Client: The target is a DUF4124 domain-containing protein from Pseudomonas: MRPVCLFLALALGAPFAVQADEVLFYRYVDDKGVTVLDRQGVPPEYVGKGYQVLNQQGRVVQTVAPALTPEQQQRKQAEKAQADANAQLLQRYSSVEDVDKAQARRLAELDALIANVQNNLQALLAQQAGLQGQAAEQERAGKEVAPELLAQLGGLRDEQVRMKADIARYQAARVRVQQDFAADRARVEQLLR

The starting minibinder is: MKLSFIQALAIERFIDFLDDIESILILFENNDDEDFSDVIKKIKKETSDFKDFLSDIYDNYLR

In silico complex, binder last:
Amino acid sequence: MRPVCLFLALALGAPFAVQADEVLFYRYVDDKGVTVLDRQGVPPEYVGKGYQVLNQQGRVVQTVAPALTPEQQQRKQAEKAQADANAQLLQRYSSVEDVDKAQARRLAELDALIANVQNNLQALLAQQAGLQGQAAEQERAGKEVAPELLAQLGGLRDEQVRMKADIARYQAARVRVQQDFAADRARVEQLLR
Amino acid sequence: MKLSFIQALAIERFIDFLDDIESILILFENNDDEDFSDVIKKIKKETSDFKDFLSDIYDNYLR
Repeated sequence: MRPVCLFLALALGAPFAVQADEVLFYRYVDDKGVTVLDRQGVPPEYVGKGYQVLNQQGRVVQTVAPALTPEQQQRKQAEKAQADANAQLLQRYSSVEDVDKAQARRLAELDALIANVQNNLQALLAQQAGLQGQAAEQERAGKEVAPELLAQLGGLRDEQVRMKADIARYQAARVRVQQDFAADRARVEQLLR
Repeated sequence: MKLSFIQALAIERFIDFLDDIESILILFENNDDEDFSDVIKKIKKETSDFKDFLSDIYDNYLR
């Protein structure tokens, strides 16, 4: 009667067989267009062209795609940037009406700034006219205009030039706000259709 | 040549008038009509050139 334990003792060697299945081959194209099959891997200079990994039976177990060309990378980055910009716009505005309300608030802020400088400019112009009248009277009387009066007129002129420049800057900003909101409005309308 | 104060005042007021004309022309320059925009640009340039000429005279008076 043979003991069954003898056959079980022979089975204890089975764990070593599992390691033999991990031999892999690398298939890639070199700089001359020649297909190369190599057990040691893909040289770093060819990894960007893509390659395949095969098992011992010659079956493809992995495919690594080529790297994007510089032109493809730029296109992908531009598409992502546009998508991110569109998403940010829709986070800011839920409707075309929200764009119109935001525009109205921004224009009202600029109009208030312009009105404030215009009011201050009118007060300055009234002061300037008074001093100009005094200087003209001195000249008409045959006198030289007082140097102190000319200095005051020069200071008021400098401030007048500054205030007019500020108004022009706010008016230019107002035009840009109208243009920017018109573009945002059109984009929001397109994205929400 | 030396300007009187009244002559310098007249130049200053003309500069202010040309400033106002430039501001109006800038508003019309942004019109969508290409032919109208070209006429406005030409008038704006002529206005700016004349303003610069008068400003040089006035600045010499202030020195």

Consultant: Every structure and outcome we discuss is a computed prediction, not an experimental measurement.

Client: The first step pairs F5M with D16T in the binder's first helix. Phe5 rests against the target's Gln132, Ala135, Ala136, Val145, Leu150 and Leu153, with a backbone hydrogen bond to Glu139. Asp16 forms salt bridges with target Arg157 and Lys164. What's the predicted binding outcome?

Consultant: A reduction, so the starting design remains the parent sequence, the one we build on. The variant has no reliable placement on the target. Losing the ring, the negative charge or both could be responsible.

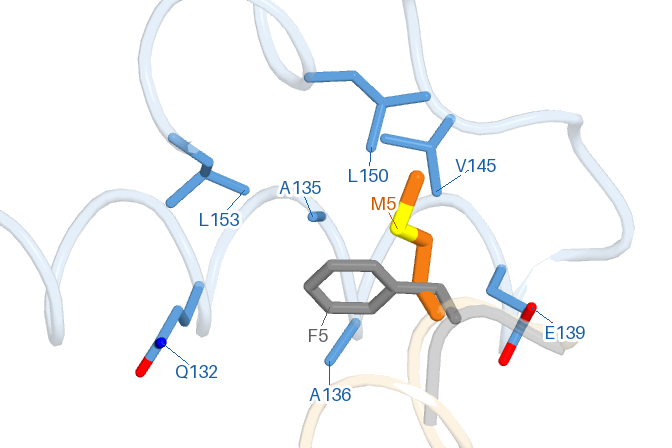
F5M laid onto the parent's pose, with the old side chain gray, the new one orange and target residues, including Ala135, Val145 and Leu150, blue. The close-ups each come from a single predicted structure, whose polar contacts are dashed; the text goes by what most predictions agree on, which may be fewer bonds.

Client: Binder Leu9, a turn along from Phe5, lies against target Gln132. Would the binder bind better or worse after L9V?

Consultant: Worse, according to the prediction, and the pose is uncertain. Valine is shorter and less suited to a helix, either of which might matter. Leu9 stays.

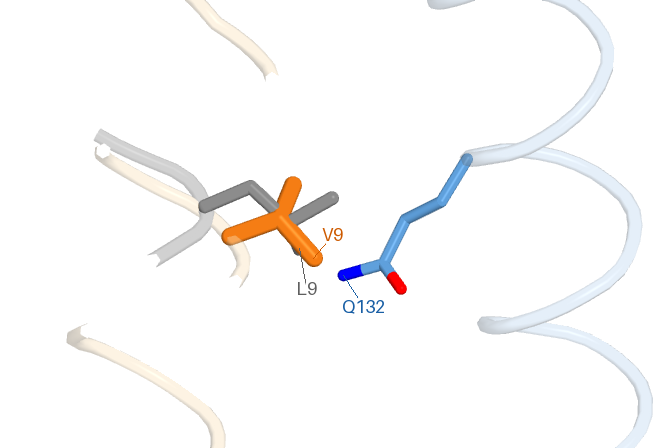
L9V beside target Gln132.

Client: Next, F5M comes with R13Q. Phe5 sits in that largely nonpolar patch, and binder Arg13 hydrogen-bonds to target Gln132. Does this variant lose affinity?

Consultant: No, predicted affinity is about the same, and the parent sequence stands. Met5 keeps target Gln132, Ala135, Ala136 and Glu139 but loses Val145, Leu150 and Leu153. Gln13 has no lasting partner, and binder Ile6 and Glu12 lose contacts too. Meanwhile, binder Ser55 and Asp59 reach target Arg157, and Tyr58 reaches Gln132, which may compensate.

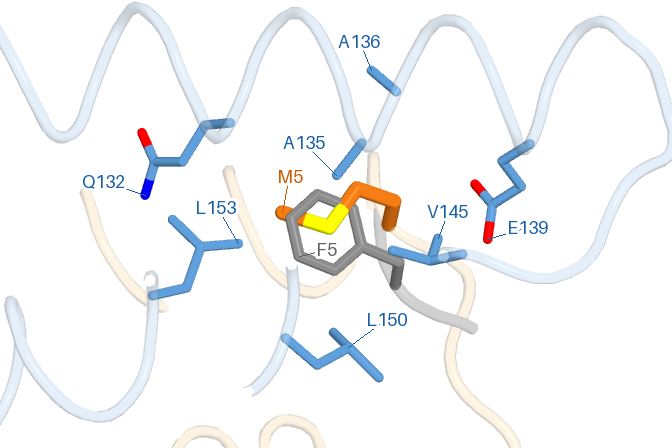
F5M near target Gln132, Ala135, Ala136 and Glu139.

Client: F5H puts a different ring into the same patch. Does binding survive intact?

Consultant: No, it is predicted to weaken sharply, with no dependable pose. Histidine is smaller and more polar, probably a poor match for the target's alanines, valine and leucines. Phe5 stays.

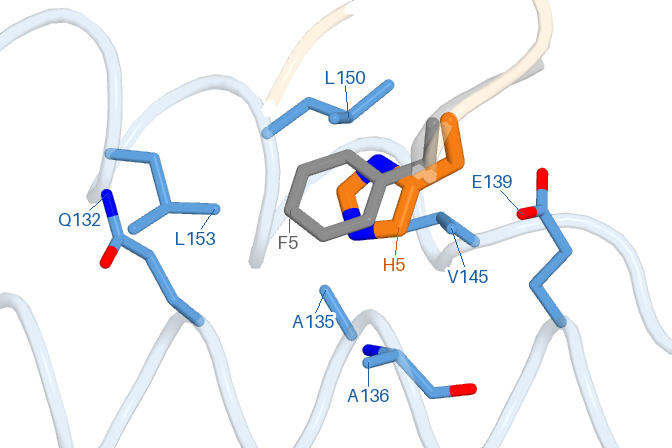
F5H laid onto the parent's pose, among target Ala135, Ala136, Val145, Leu150 and Leu153.

Client: What's the expected outcome of F5H with L9V, changing both the ring in that patch and the leucine against target Gln132?

Consultant: A large reduction, so neither is kept. The contacts can't be read with confidence, but the result agrees with what each substitution does alone.

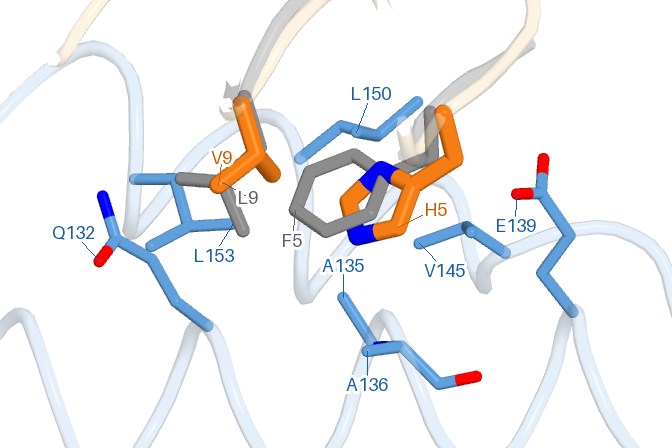
F5H and L9V laid onto the parent's pose, near target Gln132, Ala136 and Leu153.

Client: Binder Ile6 touches target Glu139 and makes a backbone hydrogen bond to it, while Leu9 meets Gln132. Would binding be better or worse after I6V with L9I?

Consultant: Worse, as modelled, and the pair is dropped. No clear pose emerges, and this step alone can't divide the blame.

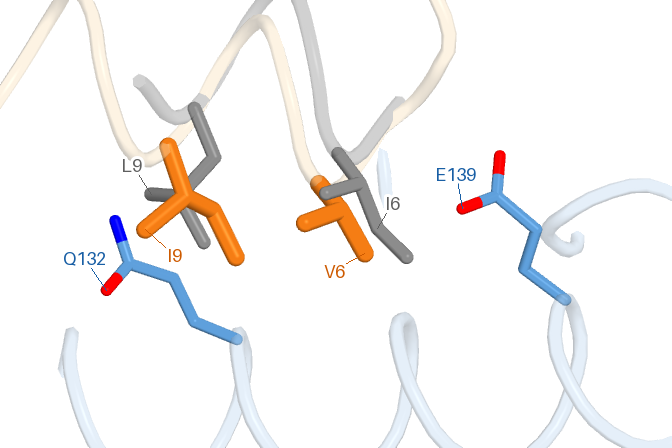
I6V and L9I with target Gln132 and Glu139.

Client: Does L9I alone, at that Gln132 contact, cost affinity?

Consultant: Yes, predicted affinity falls and the pose is unresolved, so Leu9 remains. Isoleucine matches leucine in size but, like valine, branches next to the backbone. That suggests shape or helix preference matters here beyond simply being hydrophobic.

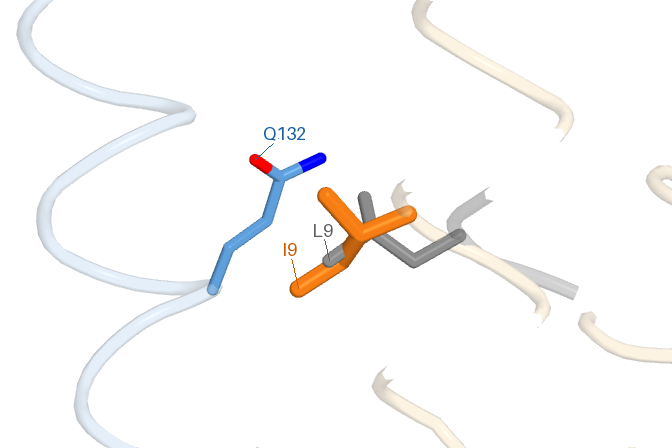
L9I beside target Gln132.

Client: Now F5W with I15P. Phe5 occupies the nonpolar patch, and binder Ile15 only grazes target Arg157. Does binding come through intact?

Consultant: No, computed binding weakens greatly, with no trustworthy placement, and both are discarded. Tryptophan may crowd the patch and proline may disrupt the first helix, but their effects aren't separated.

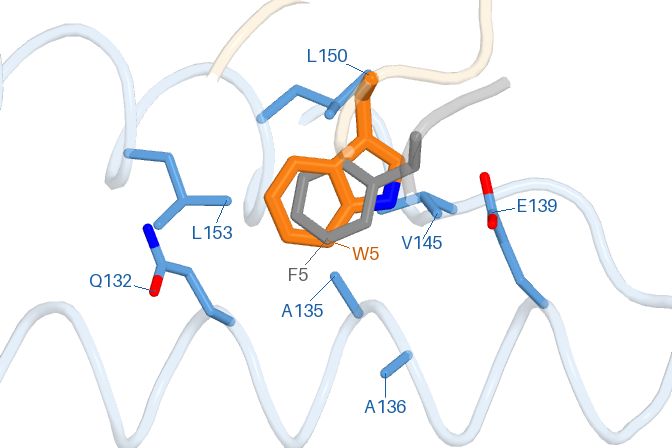
F5W among target Ala135, Ala136, Val145, Leu150 and Leu153.

Client: Binder Asp19, also in the first helix, just brushes target Lys164. What's the binding outcome of D19P?

Consultant: A predicted reduction, so Asp19 stays. The pose is uncertain, but with so little contact to lose, helix distortion is the likelier cause. Proline lacks the backbone hydrogen that helical bonding needs.

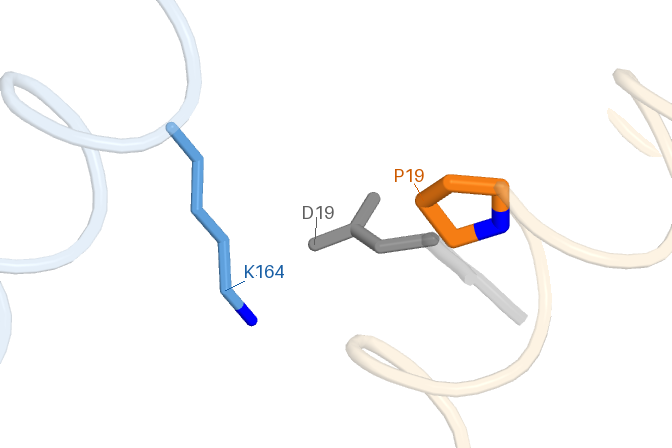
D19P near target Lys164.

Client: F5L replaces the ring in the nonpolar patch with an aliphatic side chain. Would the binder bind better or worse?

Consultant: Worse, in the prediction, without a settled pose, so Phe5 is retained. Leucine presumably can't cover the patch as the broad ring does.

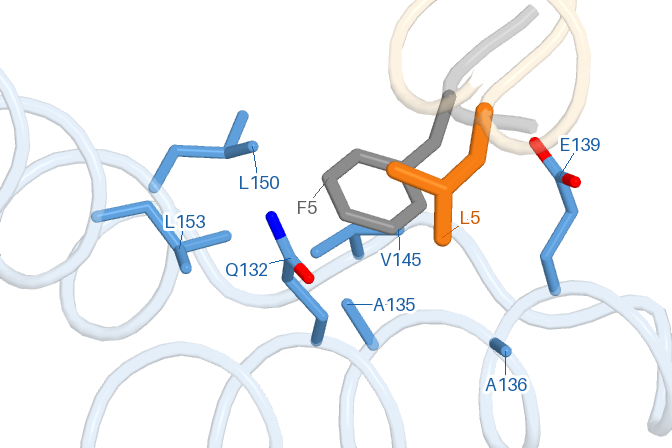
F5L among target Ala135, Ala136, Val145, Leu150 and Leu153.

Client: Binder Glu12 hydrogen-bonds to target Gln132 and lies against Arg157, forming a salt bridge. Does the E12Q variant lose affinity?

Consultant: No, modelled affinity is roughly preserved, and the parent sequence is unchanged. Neutral Gln12 keeps the hydrogen bond, but both it and binder Asp16 lose their bridges to Arg157. Binder Ser55 and Asp59 engage that arginine instead, and Leu62 meets target Leu153, perhaps offsetting the loss.

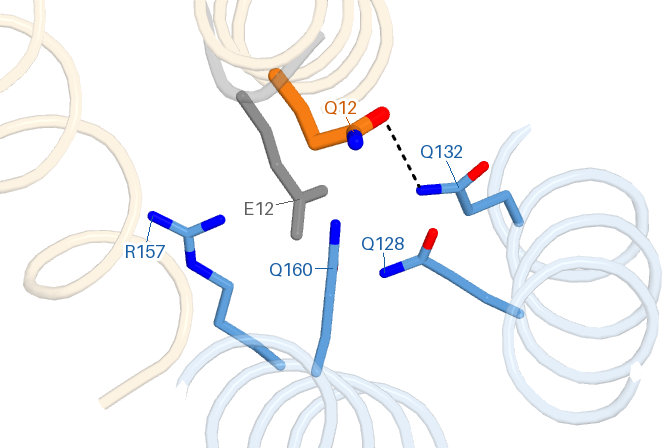
E12Q with target Gln128, Gln132, Arg157 and Gln160.

Client: In the parent sequence, Asp16 pairs with target Arg157 and Lys164. Does binding survive D16W intact?

Consultant: No, it is expected to weaken, and no pose is convincing. A bulky, uncharged ring probably suits those positive side chains less well than a small acid. That would also fit the earlier pair containing D16T. Asp16 stays.

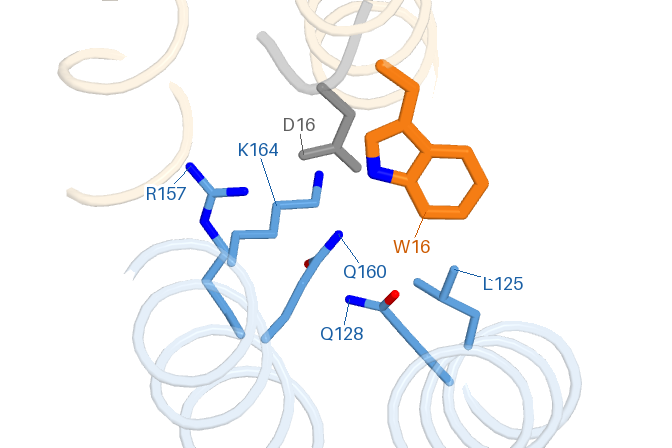
D16W near target Leu125, Gln128, Arg157, Gln160 and Lys164.

Client: Binder Phe28, late in the first helix, has no persistent target contact. What's the binding outcome of F28Y?

Consultant: A large predicted improvement, making this the parent sequence. Tyr28 has no persistent contact either, but the binder repositions. Its Ile6 now meets target Ala136, Asp20 forms a salt bridge with Lys164, and Leu27 rests on Gln171. Binder Glu12 gives up its hydrogen bond to Gln132, and Asp16 its bridge to Lys164. The new seating may account for the gain, though the contacts don't explain how an added hydroxyl causes it.

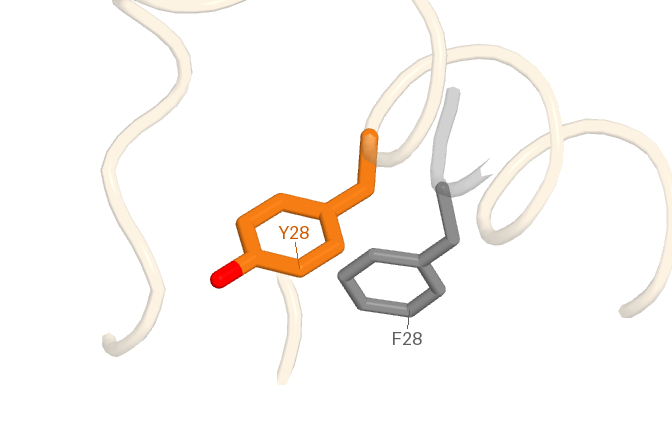
F28Y, with no target residue close enough to be drawn.

Client: Binder Ile6 now touches target Ala136 and has its backbone bond to Glu139. Would binding be better or worse after I6V?

Consultant: Better, by prediction, so Val6 joins the parent sequence. Both contacts persist, leaving the reason unclear; the smaller side chain may fit more comfortably. Its earlier appearance involved a different parent and L9I, which is unfavorable alone.

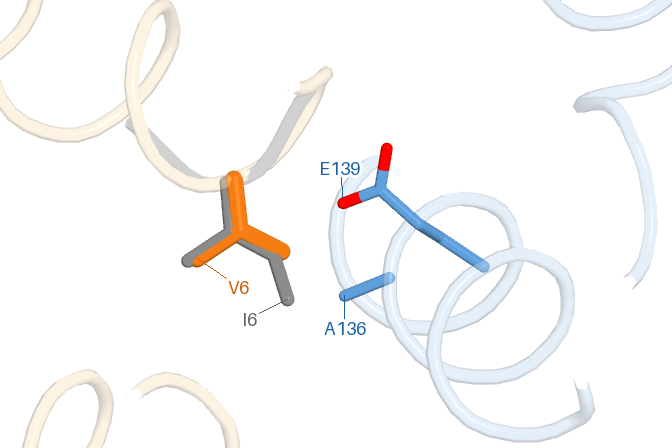
I6V beside target Ala136 and Glu139.

Client: Next come D32P in the binder's loop and S48E in its second helix. Neither old residue holds a regular target contact. Does the variant lose affinity?

Consultant: Yes, computed affinity drops, and the pair is set aside. Neither new residue engages the target steadily. Binder Asp33 loses its links to target Arg174 and Gln178, and Asn60 its backbone bond to Arg140. New links from binder Arg13 to Gln132 and Glu34 to Arg174 apparently don't make up for that.

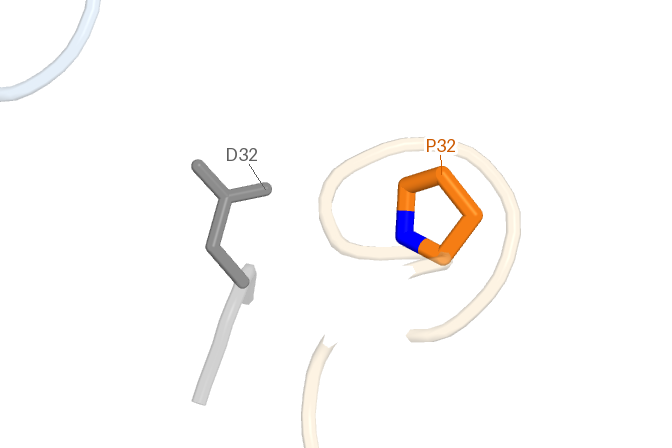
D32P, with the old binder laid onto the new pose and no target residue near enough to be drawn.

Client: Now N31D with D32P. In the binder's loop, Asn31 hydrogen-bonds to target Gln178, while Asp32 has no regular partner. Does binding survive intact?

Consultant: Yes, and it is predicted to improve, so both are kept. Asp31 retains the hydrogen bond, adds a salt bridge to target Arg174 and touches Val175. Pro32 settles against Gln178, and binder Asp33 against Arg174. Moving the negative charge to position 31 plausibly suits the arginine, and proline may stiffen the loop, but neither substitution appears alone, so the credit belongs to the pair.

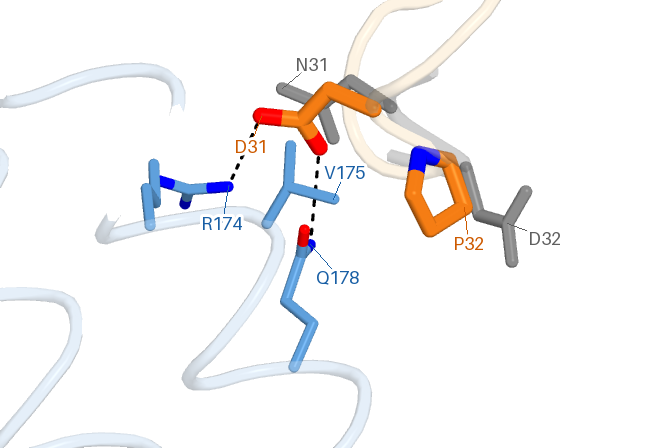
N31D and D32P with target Arg174, Val175 and Gln178.

Client: Which design is best overall?

Consultant: The one carrying I6V, F28Y, N31D and D32P, with a confidently modelled interface and far better predicted binding than the start: MKLSFVQALAIERFIDFLDDIESILILYENDPDEDFSDVIKKIKKETSDFKDFLSDIYDNYLR

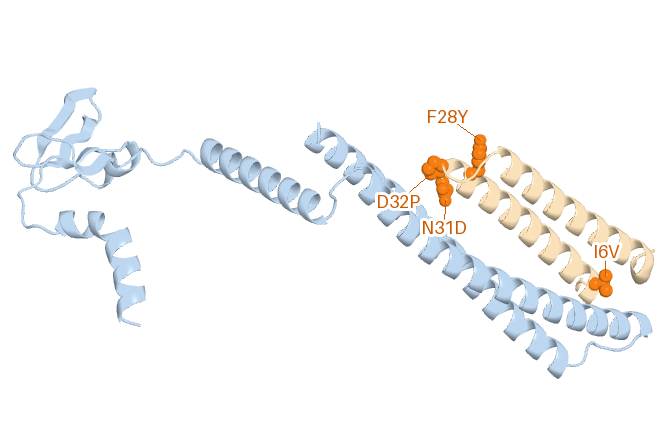
The whole final complex, with the target pale blue, the binder pale orange and the side chains changed from the start as orange spheres.

Client: What does this target want from a binder?

Consultant: The predictions favor a nonpolar anchor early in the first helix: Phe5 against target Ala135, Ala136, Val145, Leu150 and Leu153, a small Val6 on Ala136, backbone bonds from both to Glu139, and Leu9 on Gln132.

Further along, they favor acids facing the target's positive residues: Glu12 and Asp16 at Arg157, Asp20 at Lys164, and Asp31 and Asp33 at Arg174, with Pro32 between them on Gln178. Position 12 also tolerates glutamine. Tyrosine is preferred at 28 despite making no steady contact. Binder Leu27 on target Gln171, Asn60 at Arg140, and Tyr61 against Ala136, Glu137 and Arg140 complete the interface, though these, like Asp20 and Asp33, are never varied.

They disfavor histidine or leucine at 5, valine or isoleucine at 9, tryptophan at 16 and proline within the first helix. Tryptophan at 5, threonine at 16 and glutamate at 48 appear only in unfavorable pairs, so the case against each is less certain.